Q: The target is an HPr family phosphocarrier protein from Eubacteriales, with this sequence: MVTRRIRLETINDVKSFNTKAIHCPYELDLVSGRYKIDGKSIMGIFSLDLSQPIELHLYCEENDPVVKEFDEFAV

The starting antibody Fv, numbered sequentially along each chain, is: VH: EVKLLESGPGLVAPSESLSITCTISGFSQTNPIVSWIRQPPGKGLEWLGVILRNNETSFNSLFKSRLSITRDNSKSQVFLEMDSLQTDDTAMYYCAKTVGERALQYWGQGTSVTVSS VL: EIVMTQSPKFMSTSIGDRVNITCKATQNVRKYLTWYQQKPGQSPQALIFLATNRNTGVPARFTGSGSGTDFTLTINNVKSEDLADYFCLQYFPLSQTFGSGTKLEIK

Predicted complex (target, then binder):
């Protein structure tokens, strides 16, 4: 499992992230405090407090090339 | 407990505007995700649009040019505005709250709107 | 635009029967489908979320199945209080779509 701190500020950031997430071959979660949601669910993403950085949990190996797809959201 | 209550005009003349207020209580989260849905008499449910936690909105493309959704968090209220009503806009109008991945989890009782001259 | 085709439009059944209601999506909506029950004169109530998960307080005789484009709500051992309209909702994108509804009557 790979973890990254990310920031999704606007509806376009969320749409861009969600597009990458739904095409990702692995499961992935977004975590904010005690809340954990499926990062492929756009409604789930909007249920989080997006005013703060959130944690991406990507269920793949550290060296998988898909990890770089999410670098643009990293903080 | 979470409660939603719609309040609207009841009767609207053709070509005029509709304004409905959704008052939400029984929760502590700010900026809830609220959708609007309508149901014409004897017919199915039509999704109209949503206001998201960041106050951005998304609308059903069939209604997009006529709809506006706004909120006043100080009053825990969400507002639906619809322009240029016609008789086929006669329906029960609902607001509903989404909770996480549970779409439209809590519904109001609905408010009836009749469009008639 | 994602269209949800729901069938049957109308069903008459007996107490104790098993009922299947289907929704078909024009595009892959993964598991982002919810089932609602609307009893006469009432607002809709959520039954099943994420295609298969029963909402709190929903009897075990209600089950949801399917993913992608084909979804089924099954009511086992139908009871008189199950007389209602049933709707699916896809919520994969922000723009959501209801199925056309199924009216269930009890003989």
């Amino acid at each position: 499992m790979v973890t990254r701190r990310i920031r999704l500020e606007t509806i376009n950031d969320v749409k861009s992230f969600n597009t990458k997430a739904i095409h990702c071959p692995y499961e992935l979660d977004l975590v904010s405090g005690r809340y954990k949601i499926d990062g492929k669910s756009i409604m789930g993403i909007f249920s989080l407090d997006l005013s703060q950085p959130i944690e991406l949990h990507l269920y793949c190996e550290e060296n998988d090339p898909v990890v770089k797809e999410f670098d643009e959201f990293a903080v | 407990e979470v409660k939603l209550l719609e309040s609207g005009p009841g009767l609207v003349a053709p070509s005029e505007s509709l304004s409905i207020t959704c008052t939400i209580s029984g929760f502590s989260q700010t900026n809830p995700i609220v959708s609007w849905i309508r149901q014409p008499p004897g017919k199915g449910l039509e999704w109209l649009g949503v206001i998201l936690r960041n106050n951005e909105t998304s609308f059903n493309s069939l209604f997009k040019s006529r709809l506006s959704i706004t909120r006043d968090n100080s009053k825990s209220q969400v507002f639906l505005e619809m322009d240029s009503l016609q008789t086929d806009d006669t329906a029960m109008y609902y607001c509903a709250k989404t909770v996480g991945e549970r779409a439209l989890q809590y519904w109001g009782q609905g408010t009836s709107v009749t469009v008639s001259s | 635009e994602i269209v949800m085709t729901q069938s049957p439009k109308f069903m008459s059944t007996s107490i104790g029967d098993r009922v299947n209601i289907t929704c078909k999506a024009t595009q892959n909506v993964r598991k982002y489908l919810t089932w609602y029950q609307q009893k006469p004169g009432q607002s809709p109530q959520a039954l099943i979320f994420l295609a298969t998960n029963r909402n709190t307080g929903v009897p075990a005789r209600f089950t949801g199945s399917g993913s992608g484009t084909d979804f089924t709500l099954t009511i086992n051992n139908v009871k008189s209080e199950d007389l209602a309209d049933y709707f699916c909702l896809q919520y994969f994108p922000l723009s959501q779509t209801f199925g056309s509804g199924t009216k269930l009557e009890i003989k």

A: All structures and binding effects here are model predictions, and experiments might show otherwise.

Q: The first round is heavy L52W/E101T. In CDR-H2, L52 rests on target F46; in CDR-H3, E101 lies against target S41, near the like-charged D38. Does binding get worse or better?

A: Much worse, the model predicts, with no reliable pose. Tryptophan may be too bulky, but the two edits cannot be separated. The starting design remains the template.

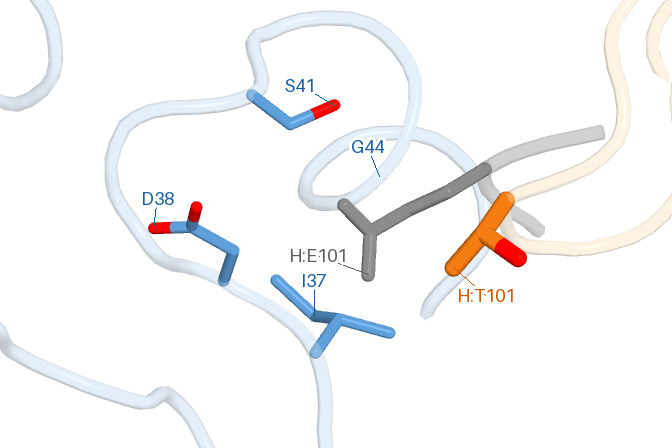
Heavy E101T laid onto the earlier pose, with the old side chain gray, the new one orange, and target I37, D38, S41 and G44 blue. In every panel, a dashed line is a polar contact in that particular model; the text counts only contacts that most of the models share.

Q: Light K31, in CDR-L1, grazes target D38. True or false: with K31Y, the binder no longer binds as well as the template.

A: True, it is predicted to bind less well, and its placement becomes uncertain. Losing a positive charge near the aspartate is a plausible cause.

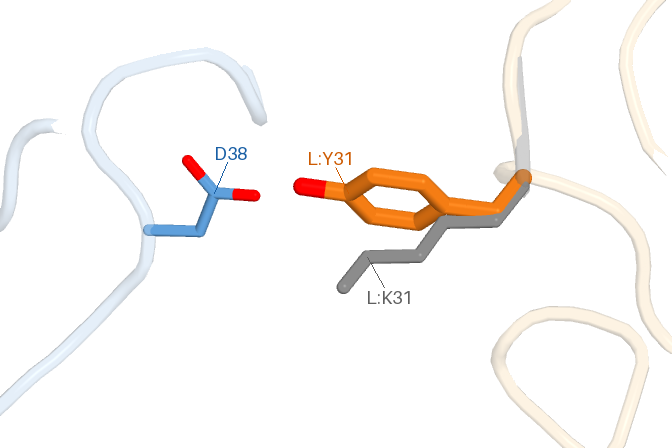
Light K31Y laid onto the earlier pose, beside target D38.

Q: Heavy G100 skims target M43, G44 and S47, while light R30 sits near the target's similarly positive K40. Does heavy G100S/light R30N improve complementarity?

A: Yes, predicted binding improves, and this becomes the template. S100 also brushes target I37, N30 makes no lasting contact, and light L94 loses its packing on target I42. Relief of charge repulsion may help, though neither edit is isolated.

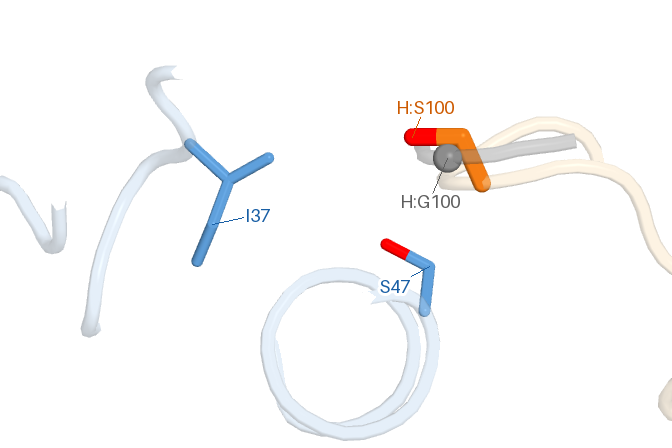
Heavy G100S with target I37 and S47.

Q: Heavy L52 now lies against target I11 and F46, and light F92, in CDR-L3, against target I22. Is the binder worse after heavy L52S/light F92W?

A: Yes, it is expected to bind far worse, and no dependable pose emerges. Serine would give up hydrophobic packing and tryptophan might crowd its neighbors; either could be responsible.

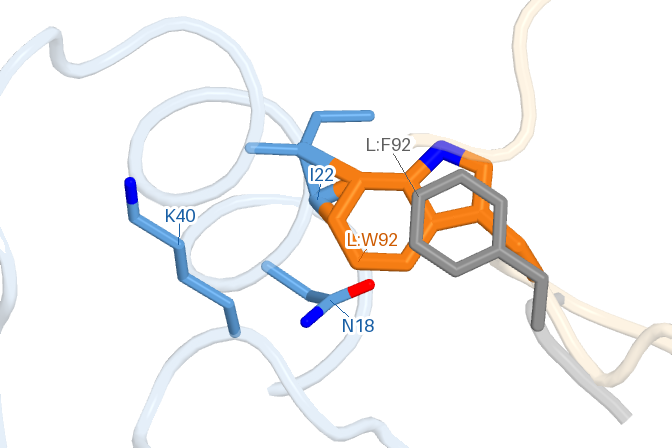
Light F92W with target N18, I22 and K40.

Q: In what direction would heavy L52F/S100G move binding? L52 contacts target I11 and F46, and S100 lightly touches target I37, M43, G44 and S47.

A: Sharply downward in the prediction, with the pose unresolved. The starting design has a defined pose with glycine at 100, so suspicion falls on the phenylalanine, without proof.

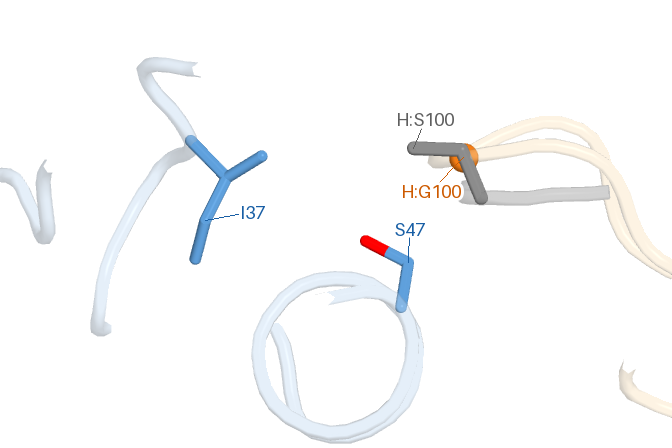
Heavy S100G with target I37 and S47.

Q: Take heavy L52A alone, at that same contact with target I11 and F46. Worse or better?

A: Most likely much worse, as the model finds no convincing pose. This single edit shows that the leucine matters, presumably because alanine is too short to reach those hydrophobic side chains.

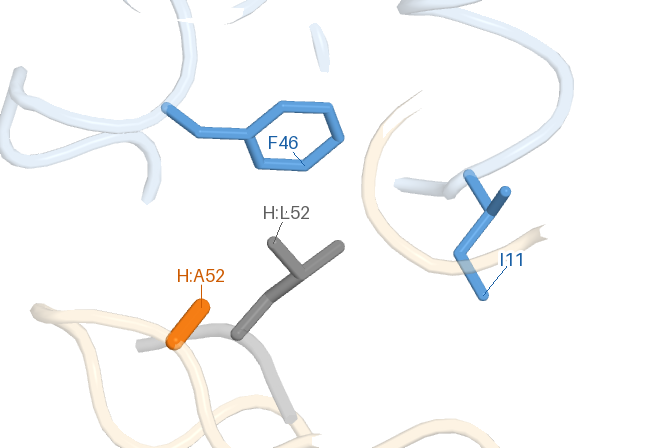
Heavy L52A with target I11 and F46.

Q: Light F92 leans on target I22. True or false: F92Y binds less well than the template.

A: False; it is predicted to bind about as well. Tyrosine keeps the ring against I22, and its hydroxyl seems to add little. The template keeps phenylalanine.

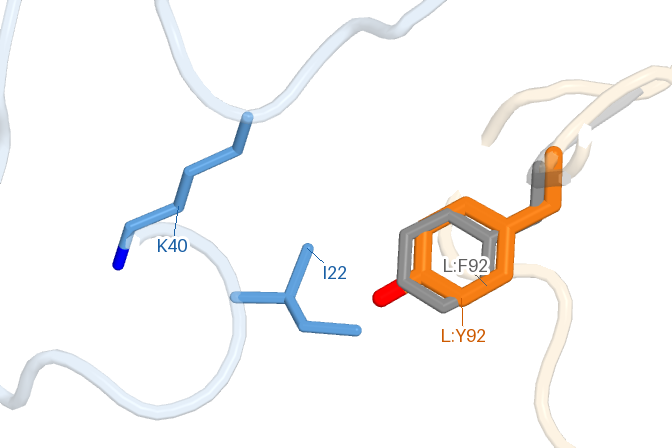
Light F92Y with target I22 and K40.

Q: Does heavy L52D, replacing the leucine that meets target I11 and F46, improve complementarity?

A: No, computed binding worsens greatly, and the pose is unreliable. Aspartate branches like leucine, but burying its charge against nonpolar residues would be costly.

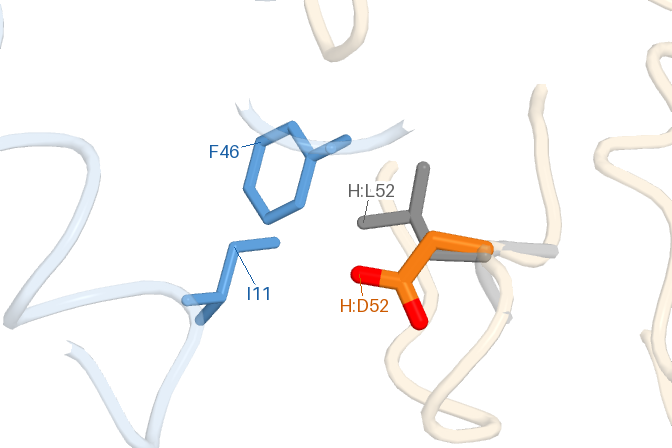
Heavy L52D laid onto the earlier pose, beside target I11 and F46.

Q: Is the binder worse after heavy L52P, again facing target I11 and F46?

A: Yes, far worse by prediction, with no settled pose. Proline lacks leucine's reach and may also distort the backbone of CDR-H2.

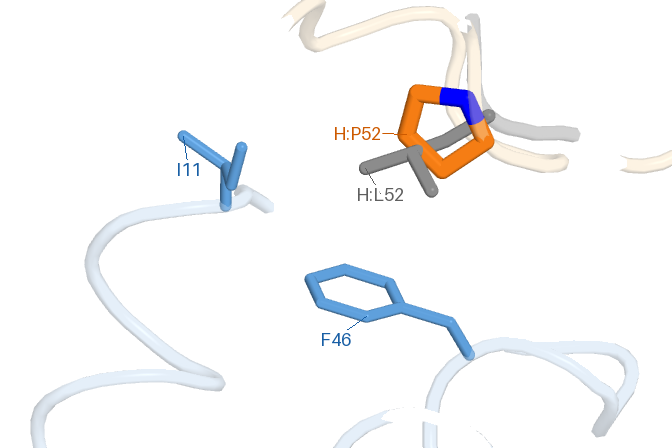
Heavy L52P laid onto the earlier pose, beside target I11 and F46.

Q: Light P93, in CDR-L3, only just reaches target I42. Which way, if any, would P93D move binding?

A: Upward, the model predicts, and the edit joins the template. Aspartate touches I42 just as faintly, so the contacts do not explain the gain. A change in loop flexibility is one possibility.

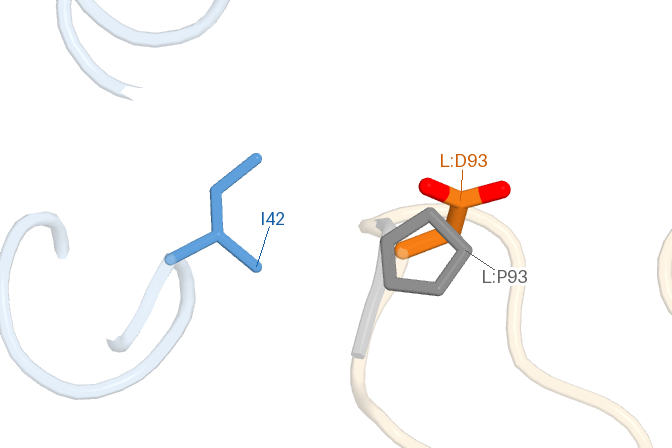
Light P93D with target I42.

Q: In the same loop, light Y91 presses on target M43. Does binding get worse or better with Y91I?

A: Better, according to the prediction, so it is carried forward. Isoleucine keeps the M43 contact, and a compact, nonpolar side chain may fit the methionine more comfortably than tyrosine does.

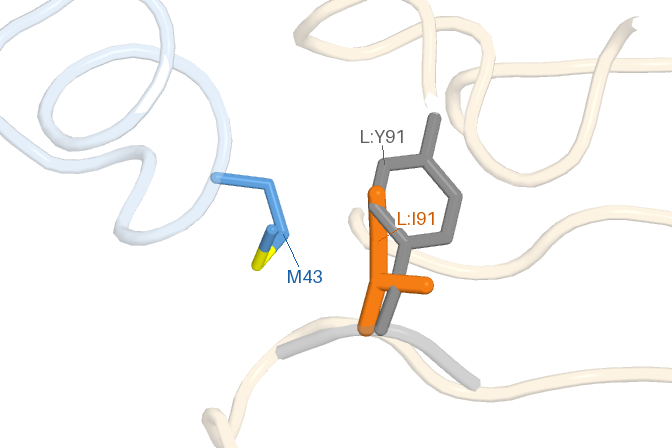
Light Y91I with target M43.

Q: In CDR-H2, heavy R53 lies against target S47 and hydrogen-bonds to the backbone of S47 and L48. Heavy T57 grazes target I11. True or false: R53T/T57L binds less well than the template.

A: True, predicted binding falls steeply. T53 bonds to the backbone of target F46 instead, and L57 still only grazes I11. Light L94 regains target I42, but S47 loses both the packing of heavy I33 and a hydrogen bond with the heavy S100 backbone. Threonine is probably too short to replace arginine's bonds, though L57 may share the blame.

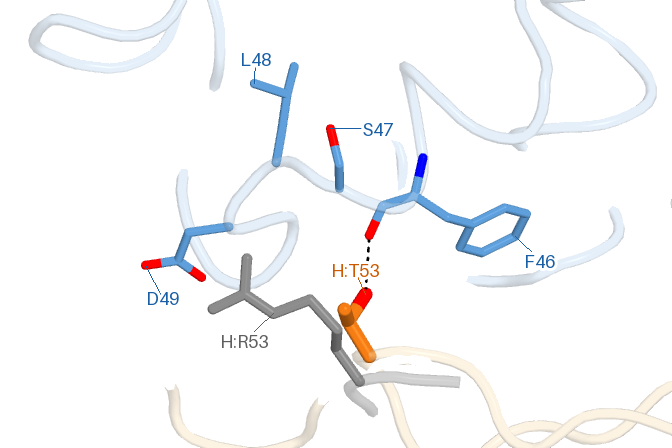
Heavy R53T with target F46, S47, L48 and D49.

Q: Heavy S58 has no consistent contact with the target. Does S58K improve complementarity?

A: No, modelled binding is much worse. Lysine reaches target I11 and the pose shifts. Light N30 gains contact with target I22, and light Y32 packs and hydrogen-bonds with target N18. However, heavy L52 leaves I11, and heavy I33 leaves target M43 and F46. The long side chain seems to displace more valuable packing than it adds.

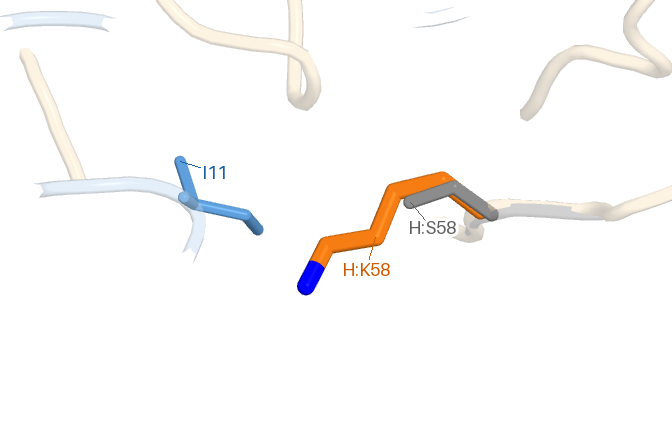
Heavy S58K with target I11, the old binder laid onto the new pose.

Q: Light L94 nestles against target I11, K15 and F46. Is the binder worse after L94I?

A: No, it is expected to bind about the same. Isoleucine drops K15 but holds I11 and F46, which suggests those two matter more. Leucine stays in the template.

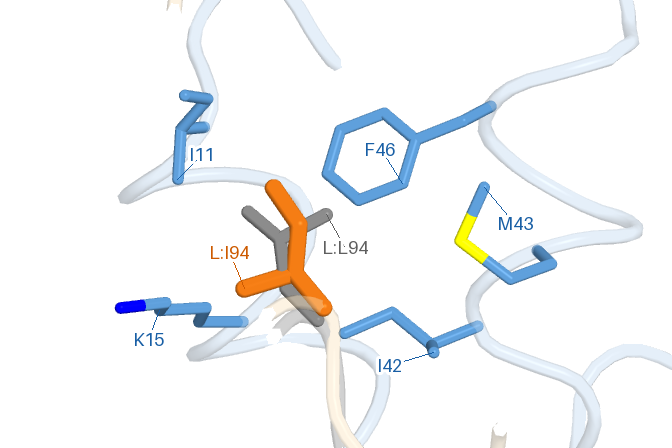
Light L94I with target I11, K15, I42, M43 and F46.

Q: Light F92 still rests on target I22. Where would F92L move binding?

A: Downward, by prediction. Leucine only skims target N18, I22 and I42, and light Y32 loses its hydrogen bond to the backbone of target S41. Since tyrosine is tolerated, a flat ring of about that size seems to suit this spot.

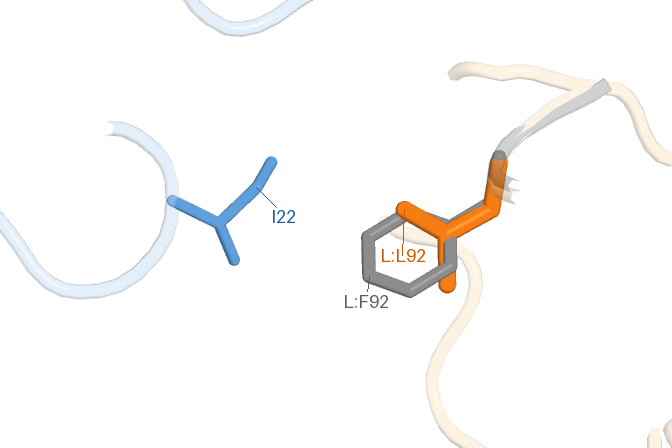
Light F92L with target I22.

Q: Which design is best overall?

A: The one carrying heavy G100S and light R30N/Y91I/P93D, predicted to bind far better than the start: VH: EVKLLESGPGLVAPSESLSITCTISGFSQTNPIVSWIRQPPGKGLEWLGVILRNNETSFNSLFKSRLSITRDNSKSQVFLEMDSLQTDDTAMYYCAKTVSERALQYWGQGTSVTVSS VL: EIVMTQSPKFMSTSIGDRVNITCKATQNVNKYLTWYQQKPGQSPQALIFLATNRNTGVPARFTGSGSGTDFTLTINNVKSEDLADYFCLQIFDLSQTFGSGTKLEIK

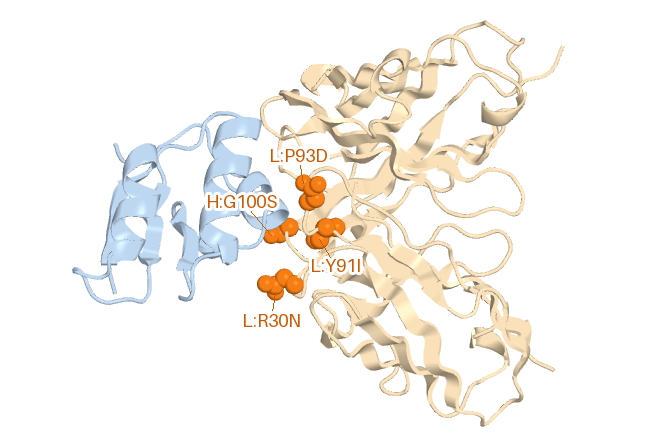
The final complex, with the target pale blue, the binder pale orange, and side chains that differ from the start as orange spheres.

Q: What does this target want from a binder?

A: The predictions favor close hydrophobic packing on target I11, M43 and F46, supplied by heavy I33 and L52 and light I91 and L94. Heavy 52 appears to need leucine: alanine, aspartate and proline each fare far worse alone, as do tryptophan, phenylalanine and serine when paired with other edits. Light 91 prefers isoleucine to tyrosine, and light 94 accepts leucine or isoleucine. Target I22 is well served by phenylalanine or tyrosine at light 92.

Around that core, the modelled complex favors polar partners. Heavy R53 bonds to the backbone of target S47 and L48, and heavy N54 and E56 to the backbone of target E9 and I11. Light K31 forms a salt bridge with target D38, while light Y32 bonds to D38 and the backbone of target K40 and S41. Serine at heavy 100 and asparagine at light 30 are favored as a pair, and aspartate is preferred to proline at light 93.

The predictions argue against replacing heavy L52, putting tyrosine at light 31 or leucine at light 92, making heavy R53T/T57L, or adding a long side chain such as lysine at heavy 58, where a new contact comes at the expense of the hydrophobic core.